Side-chain changes in a nanobody against a TIGR00282 family metallophosphoesterase

A glutamate on a surface helix marks the site addressed here on the TIGR00282 family metallophosphoesterase from Erysipelotrichia, and the starting nanobody surrounds it with aromatic and basic side chains. All structures described are computed, and each outcome is an assessment of a modelled interface rather than a measurement.

Target sequence: MLRVLFVGDIVGKQGRKALSNHLPFLQEKYNYDLLIVNGENSAHGKGITKKIYDFFINLGVDCITMGNHTFSKDNIFTFIDDAGKLIRPANLEPENFGKAVHLIEFKNKKIGIFNVCGSIFMTNTTKTPFEALEKLLKDNPCDIKIVDIHAEATSEKYAFMQYFKKEVQMIVGTHTHIQTADEAIFDRCAFICDVGMTGPYNSVLGRDTDEVLTSMLDEIKTRYTISTEEAILSAVVVDIDLSELKAIKIERIQIRP

Starting nanobody sequence: QVQLVESGGALVQPGGSLRLSCAASGFTGLPLNDSWYRQAPGKEREWVAAILFNTDITSYEDSVKGRFTISRDDARNTVYLQMNSLKPEDTAVYYCARRILDSGLRYKYWGQGTQVTVSS

This is the structural model for those sequences.
């Protein structure tokens, strides 16, 4: 049996704080084997720094997935190729930095963790997530496949799951910051359309409320700032049968302030 | 050889205080947390408190919040549980545990336990 805890989009300092504050409880309650986090908003809402990467590793994070803000901080280029537990979307420009797959050995099974971006309502993608994952799976054979699809369009995420459900054991959506109540198993694949964010709860998707309202209602260009309110933690836990190579359970997790 | 050794368990009166110690030795890998559990007669072992490595983060079971404090001395590789305002329902064998991540695998190690008895 393999139990995977996936924590959705970590947003800024409050999101990182919520992860570390709840980790003792999560470890005790779920006794998970792998901890995966989406870290693409972890540095003040856009991207990740080396210091934040080390913070996640020291907490016992086994893999960090990213999204469309992977390259938002120039510092990323100084460390991404040496960050062995960091993956980024395969189909996000530029393709020549970092990696899109992390392979782990667990109980004589090879576990692959994969990261792709959706193409609908997304920028800087080089190909569809279908083409991207097809190539990744061909080039990186493994027993268990876990995919973070960082995407806006719910129809694209559902089509992606329906296409891969007989081969992939876990597909989770990220990016919209709202946890969807649609977790289910299709064929051998555990799926949720969006895990939701781990970030400021009383906010607009992690952003400062007054700033967003000023921009939307008064049509005044405002700065992008992250709320300092206490964070929600959003995650899923998935049980994967290693002999049958299929997901058998998925559970949504929300820990509100 | 990996080892956790608890000490400090005793008989105390209600309202009293007690400090438990857990000395760790022989560990490799990435330490994730140290924790205390307790098991009352005829009951399941229950989590009491945890402290993460590399941060100041502590966490407590609701019934002990404000009365118990977990801490760690890195120089002595020892974790402590300071128990104040003790109640008869705190009577249990107290165990320390350490979770580690080593070569991609998670391990949980237990101490032998130390008896705490709270009675008049």
């Amino acid at each position: 049996m393999l139990r995977v805890l996936f924590v959705g989009d970590i947003v800024g300092k409050q999101g990182r704080k919520a992860l570390s504050n709840h980790l003792p409880f999560l470890q005790e309650k779920y006794n998970y084997d792998l901890l995966i986090v989406n870290g693409e908003n972890s540095a003040h809402g856009k991207g990740i720094t080396k210091k934040i990467y080390d913070f996640f590793i020291n907490l016992g994070v086994d893999c960090i997935t990213m999204g469309n803000h992977t390259f938002s901080k120039d510092n990323i280029f100084t460390f991404i190729d040496d960050a062995g537990k960091l993956i980024r979307p395969a189909n996000l420009e530029p393709e020549n930095f970092g990696k899109a797959v992390h392979l782990i050995e667990f109980k004589n099974k090879k576990i692959g963790i994969f990261n792709v971006c959706g193409s609908i309502f997304m920028t800087n993608t080089t190909k569809t997530p279908f083409e991207a994952l097809e190539k990744l799976l061909k080039d990186n054979p493994c027993d268990i496949k876990i995919v973070d699809i960082h995407a806006e369009a719910t129809s694209e995420k559902y089509a992606f799951m329906q296409y891969f459900k007989k081969e992939v054991q876990m597909i989770v959506g990220t990016h919209t910051h709202i946890q969807t109540a649609d977790e289910a198993i299709f064929d051998r694949c555990a799926f949720i359309c969006d895990v939701g964010m781990t970030g400021p709860y009383n906010s607009v998707l992690g952003r400062d409320t007054d700033e967003v309202l000023t921009s939307m209602l008064d049509e005044i260009k405002t700065r992008y700032t992250i709320s300092t309110e206490e964070a929600i933690l959003s995650a899923v836990v998935v049980d994967i049968d290693l002999s049958e190579l299929k997901a058998i359970k998925i559970e949504r997790i929300q820990i509100r302030p | 050889q990996v080892q956790l050794v608890e000490s400090g368990g005793a008989l105390v009166q209600p309202g009293g205080s007690l400090r438990l110690s857990c000395a760790a030795s022989g560990f490799t890998g990435l330490p994730l947390n140290d924790s205390w559990y307790r098991q009352a007669p005829g009951k399941e072992r229950e989590w009491v408190a945890a402290i993460l490595f590399n941060t100041d983060i502590t966490s407590y079971e609701d019934s002990v919040k404000g009365r118990f404090t977990i801490s760690r001395d890195d120089a002595r590789n020892t974790v402590y549980l300071q128990m104040n305002s003790l109640k008869p329902e705190d009577t249990a064998v107290y165990y320390c545990a350490r979770r580690i991540l080593d070569s991609g695998l998670r391990y949980k190690y237990w101490g032998q336990g130390t008896q705490v008895t709270v009675s008049s």

Numbering runs sequentially along each chain, not by an antibody scheme. The glutamate, target Glu28, meets the binder's framework residues Tyr37 and Trp47 and forms salt bridges with Arg99 and Lys108 of CDR3. CDR2 lies along target Ser20, Asn21 and Pro24, while CDR3 reaches the target loops bearing Asp33 and Asp62. Each mutant is made from and compared with the current lead, initially the starting design.

The first mutant changes Leu32 to Trp in CDR1, where the leucine only grazes target Gln27, Leu59 and Gly60. Predicted binding is greatly reduced, and no reliable complex is obtained. The bulky indole may not fit the space available to leucine.

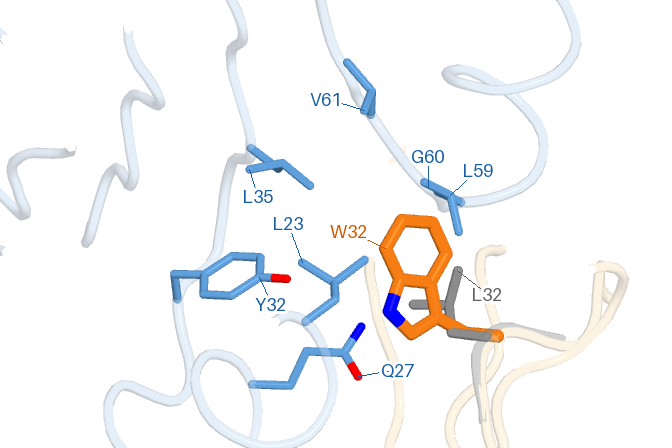
Leu32 to Trp, overlaid on the earlier pose near target Gln27, Leu59 and Gly60, with the old side chain gray, the new one orange and target residues blue. Here and below, any dashes link polar atoms that lie close in one sampled model; the discussion ignores those that don't recur across predictions.

In CDR2, Leu52 to Thr is combined with Ile57 to Thr. The leucine rests against target Ser20 and Pro24, and the isoleucine against Ser20 and Asn21. Predicted binding is essentially unchanged, and the current lead stays. Thr52 retains target Pro24, and Thr57 hydrogen bonds to target Asn21. Binder Asn54 gains target Leu59, while binder Ser59 leaves Pro24, so gains and losses may cancel.

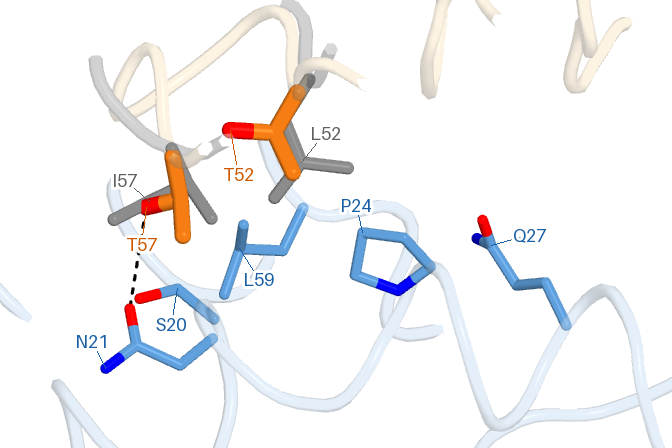
Leu52 to Thr and Ile57 to Thr, with target Ser20, Asn21 and Pro24.

Asn33 to Gln lengthens a CDR1 side chain that hydrogen bonds to target Gln27. This change is predicted to strengthen binding greatly, and the mutant becomes the current lead. Yet Gln33 only brushes target Leu23, Pro24 and Gln27, and binder Arg99 loses its hydrogen bond to the Gln27 backbone. The contacts do not explain the gain.

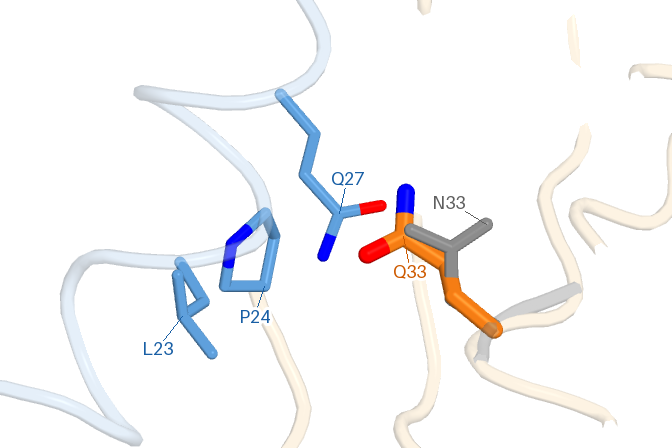
Asn33 to Gln, with target Leu23, Pro24 and Gln27.

Arg106 to Asn alters a CDR3 residue that lies against target Tyr32 and Asp33, hydrogen bonds to the backbones of Asp33 and Gly60, and forms a salt bridge with Asp62. The mutant is expected to be a much weaker binder and cannot be placed with confidence. Asparagine probably lacks the reach and charge to span these acidic loops.

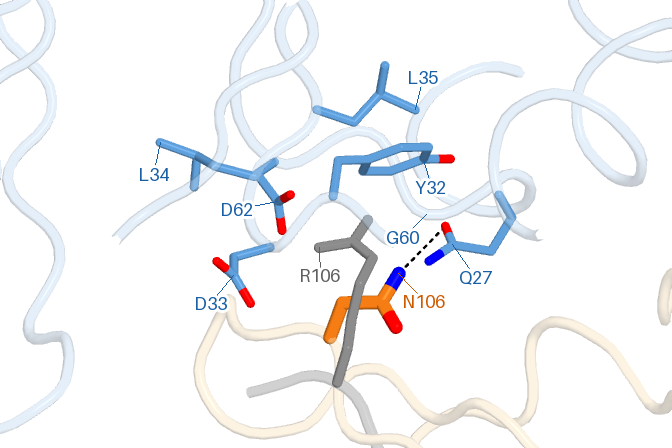
Arg106 to Asn, with target Tyr32, Asp33, Gly60 and Asp62.

Also in CDR3, Leu101 to Glu replaces a side chain that contacts target Gly60. It underperforms badly in silico, leaving the binding geometry uncertain. A plausible cause is repulsion between the new carboxylate and nearby target Asp62.

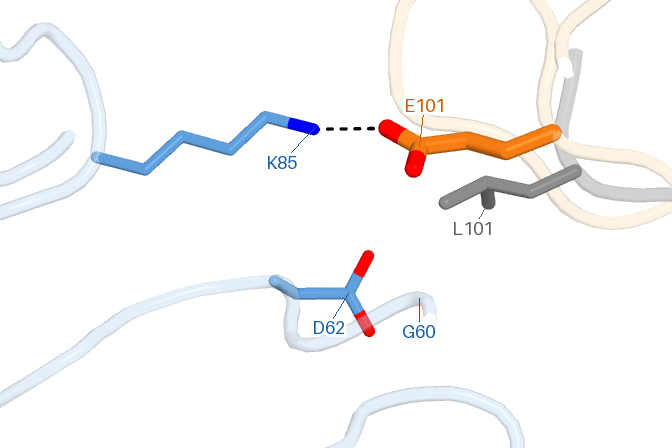
Leu101 to Glu, with target Gly60, Asp62 and Lys85.

Arg99 to Ile and Leu101 to Thr are made together in CDR3. The arginine touches target Gln27, pairs with Glu28 and hydrogen bonds to Asn31, while the leucine meets target Gly60. Predicted binding falls sharply, with no dependable model of the complex. Isoleucine cannot reproduce the arginine's polar interactions, although either change could be responsible.

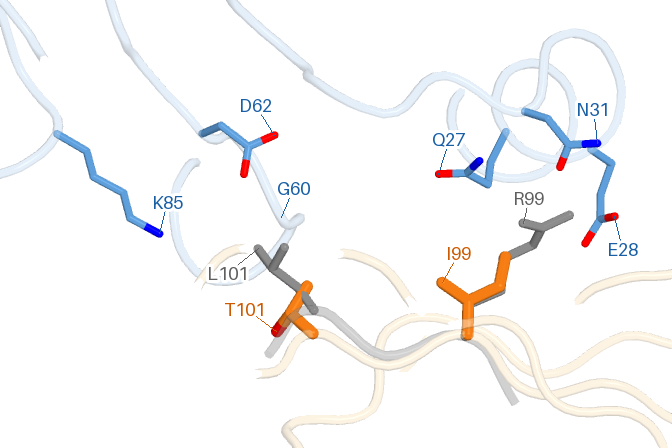
Arg99 to Ile and Leu101 to Thr, with target Gln27, Glu28, Asn31 and Gly60.

Gln33 to Val changes the CDR1 residue that lightly contacts target Leu23, Pro24 and Gln27. It is predicted to weaken binding severely, and the nanobody's placement becomes unreliable. A short, branched, nonpolar side chain may be a poor match for the polar surface around target Gln27.

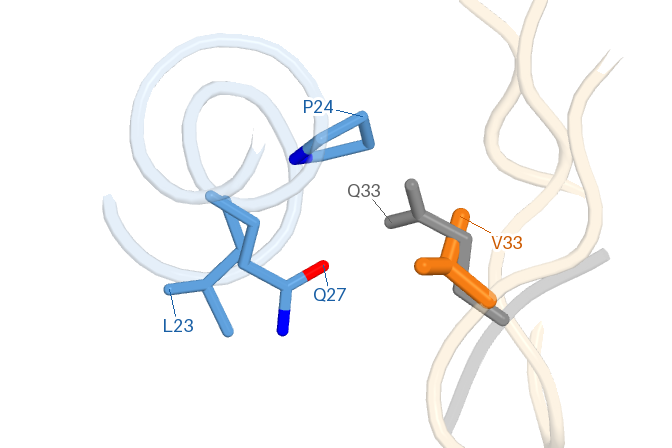
Gln33 to Val, with target Leu23, Pro24 and Gln27.

The next mutant pairs Ala50 to Thr with Asn54 to Asp in CDR2, where the alanine sits against target Pro24 and the asparagine against target Asn58. Much weaker binding is expected, and no credible arrangement emerges. Threonine might crowd the proline, but this mutant does not separate the two changes.

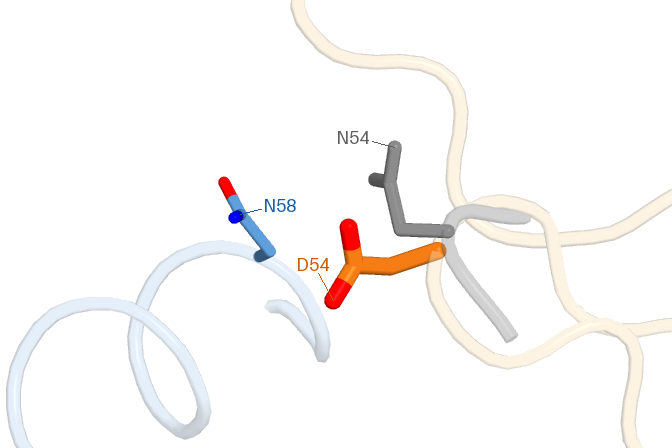
Asn54 to Asp, with target Asn58.

Arg106 to Ile puts a hydrophobic residue at the CDR3 position that engages target Tyr32, Asp33, Gly60 and Asp62. Predicted binding is greatly reduced, and the contacts cannot be assigned. Together with the asparagine result, this suggests that neither a neutral amide nor nonpolar bulk can replace the long, charged arginine.

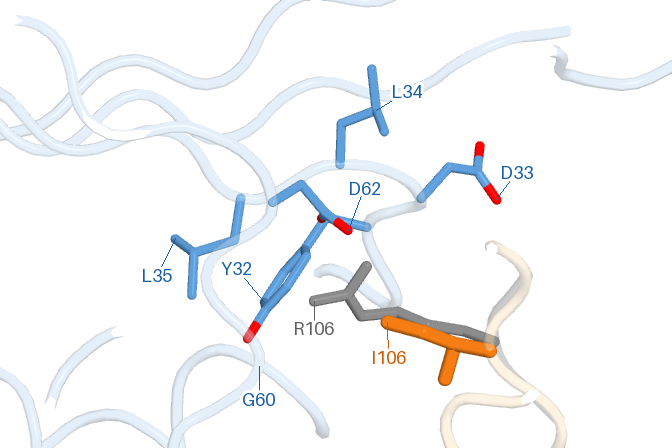
Arg106 to Ile, overlaid on the earlier pose near target Tyr32, Asp33, Gly60 and Asp62.

Asn54 to Ala trims the CDR2 side chain that touches target Asn58. The mutant outperforms the current lead in silico and replaces it. Ala54 contacts target Asn58 and Leu59, binder Leu52 also reaches Leu59, and binder Thr55 meets target Phe55 and hydrogen bonds to Ser20. The smaller residue may let CDR2 settle differently. That apparently outweighs the contacts lost by binder Leu52, Ile57 and Lys108 with target Pro24, Ser20 and Glu28, respectively.

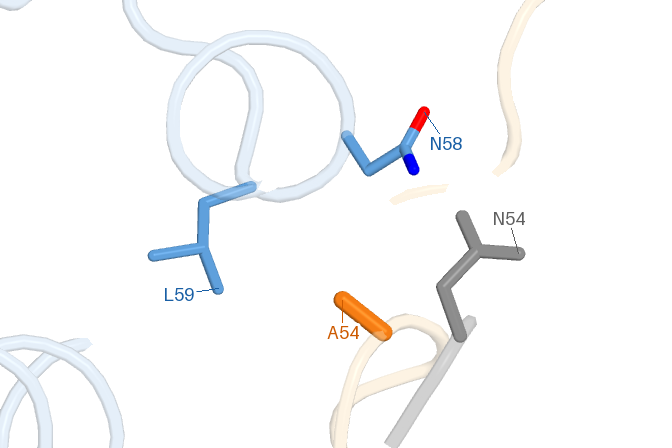
Asn54 to Ala, with target Asn58 and Leu59.

Ala54 to Asp is then combined with Ile57 to Ala, at CDR2 positions touching target Asn58 and Leu59 in the first case and Asn21 in the second. Predicted binding is improved, and both changes are carried forward. Asp54 only skims the target, while Ala57 keeps Asn21. Binder Gln33 and Ser35 now hydrogen bond to target Glu28, and binder Ser59 reaches target Phe25, although binder Tyr37 and Thr55 lose some packing. The added bonds to Glu28 may underlie the gain, which cannot be assigned to either change alone. Tolerance of Asp54 here points to Thr50 as the likelier problem in the earlier pair.

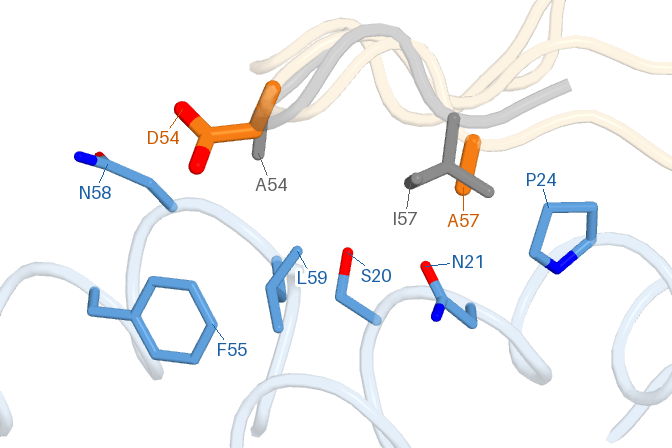
Ala54 to Asp and Ile57 to Ala, with target Asn21, Phe55, Asn58 and Leu59.

Thr55 to Asp in CDR2 accompanies Leu101 to Tyr in CDR3. The threonine touches and hydrogen bonds to target Ser20, and the leucine lies on target Gly60. This mutant is expected to be a far weaker binder. Asp55 keeps the hydrogen bond, and Tyr101 retains Gly60 while adding hydrogen bonds to target Asp62 and Lys85. However, packing is lost at target Ser20, Leu23 and Phe25. The new polar contacts may not repay that loss or the cost of desolvating the aspartate.

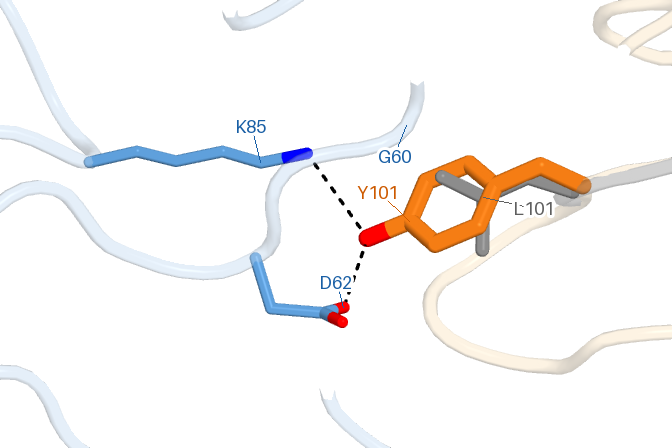
Leu101 to Tyr, with target Gly60, Asp62 and Lys85.

Leu105 to Asp introduces a charge where CDR3 leans on target Phe106. Predicted binding stays about the same, and the change is not retained. Asp105 hardly reaches the ring, suggesting that this hydrophobic contact contributes little.

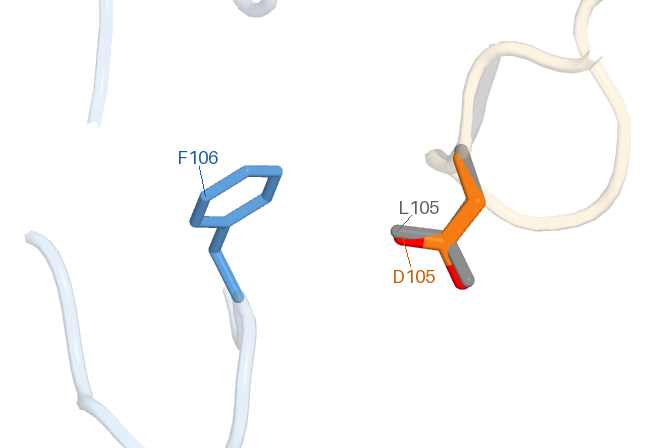
Leu105 to Asp, with target Phe106.

Leu52 to Lys alters the CDR2 residue now lying among target Ser20, Leu23, Pro24 and Leu59. A large loss of binding is predicted, without a trustworthy bound structure. This mostly nonpolar patch, which accepted threonine in an earlier mutant, probably disfavors a buried charge.

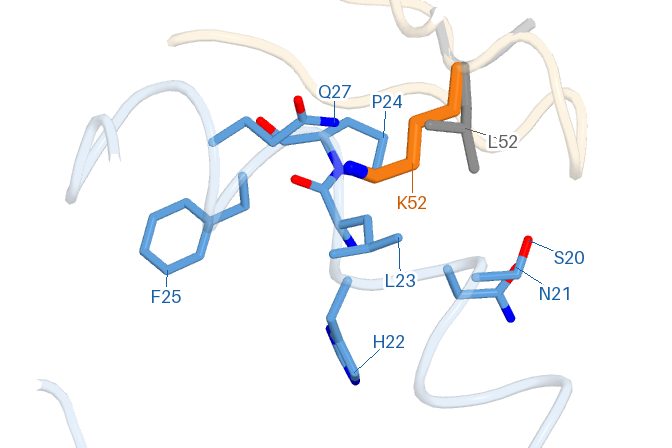
Leu52 to Lys, overlaid on the earlier pose near target Ser20, Leu23 and Pro24.

Ser35 to Arg in CDR1 is paired with Leu52 to Val in CDR2. The serine hydrogen bonds to target Glu28, and the leucine occupies the patch just described. The mutant strongly underperforms in silico, and its orientation is unresolved. Arginine may be too large here despite complementing the glutamate's charge, though reduced packing by valine could also contribute.

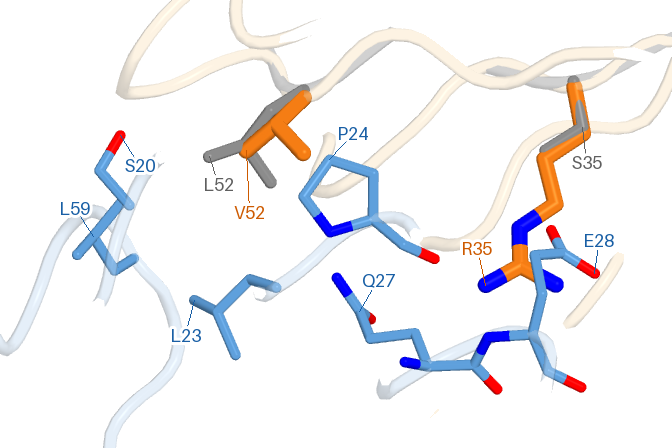
Ser35 to Arg and Leu52 to Val, overlaid on the earlier pose near target Leu23, Pro24, Glu28 and Leu59.

Gln33 to Arg changes a CDR1 residue that by now contacts target Pro24 and hydrogen bonds to Gln27 and Glu28. It is predicted to weaken binding greatly, and no convincing complex forms. The larger side chain probably cannot fit where the amide sits, and it may also repel binder Arg99, already paired with Glu28.

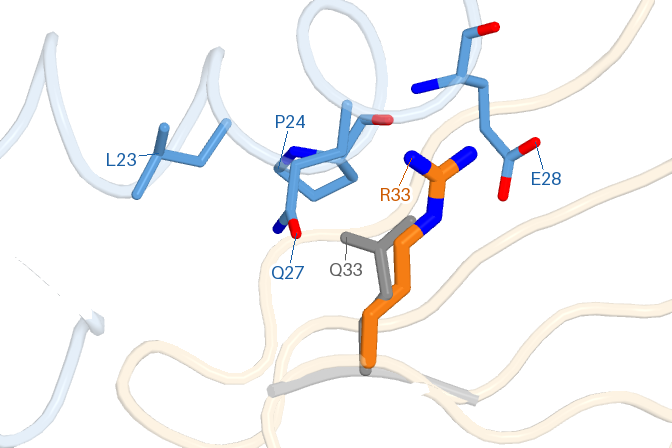
Gln33 to Arg, overlaid on the earlier pose near target Pro24, Gln27 and Glu28.

The best design overall differs from the start by Asn33 to Gln, Asn54 to Asp and Ile57 to Ala. Its interface is confidently modelled, and it is expected to be a much stronger binder than the starting nanobody.

Final sequence: QVQLVESGGALVQPGGSLRLSCAASGFTGLPLQDSWYRQAPGKEREWVAAILFDTDATSYEDSVKGRFTISRDDARNTVYLQMNSLKPEDTAVYYCARRILDSGLRYKYWGQGTQVTVSS

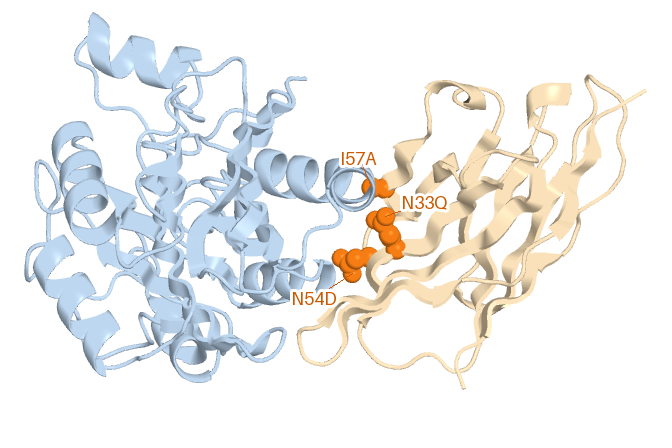
The final complex, with the target pale blue, the binder pale orange and the side chains that differ from the start as orange spheres.

The predictions favor a binder that surrounds target Glu28 with well-fitted partners: hydrogen bonds from Gln33, Ser35 and Tyr37, packing from Trp47 and a salt bridge from Arg99. At binder position 33, glutamine is strongly preferred to asparagine, valine or arginine. The target's acidic loops call for the long, basic Arg106, and the patch around target Leu23 and Leu59 suits an uncharged residue such as Leu52. In CDR2, alanine is favored over asparagine at position 54, and Asp54 with Ala57 does better still, whereas CDR3 position 105 accepts either leucine or aspartate.

On the binder, the predictions argue against tryptophan at 32, lysine at 52 and glutamate at 101. They also disfavor Ile99 with Thr101, Thr50 with Asp54, Asp55 with Tyr101, and Arg35 with Val52, though only as pairs. Keeping Leu101 and small residues at 35 and 50 is therefore the cautious choice, and near target Glu28 a side chain's fit appears to matter more than added positive charge.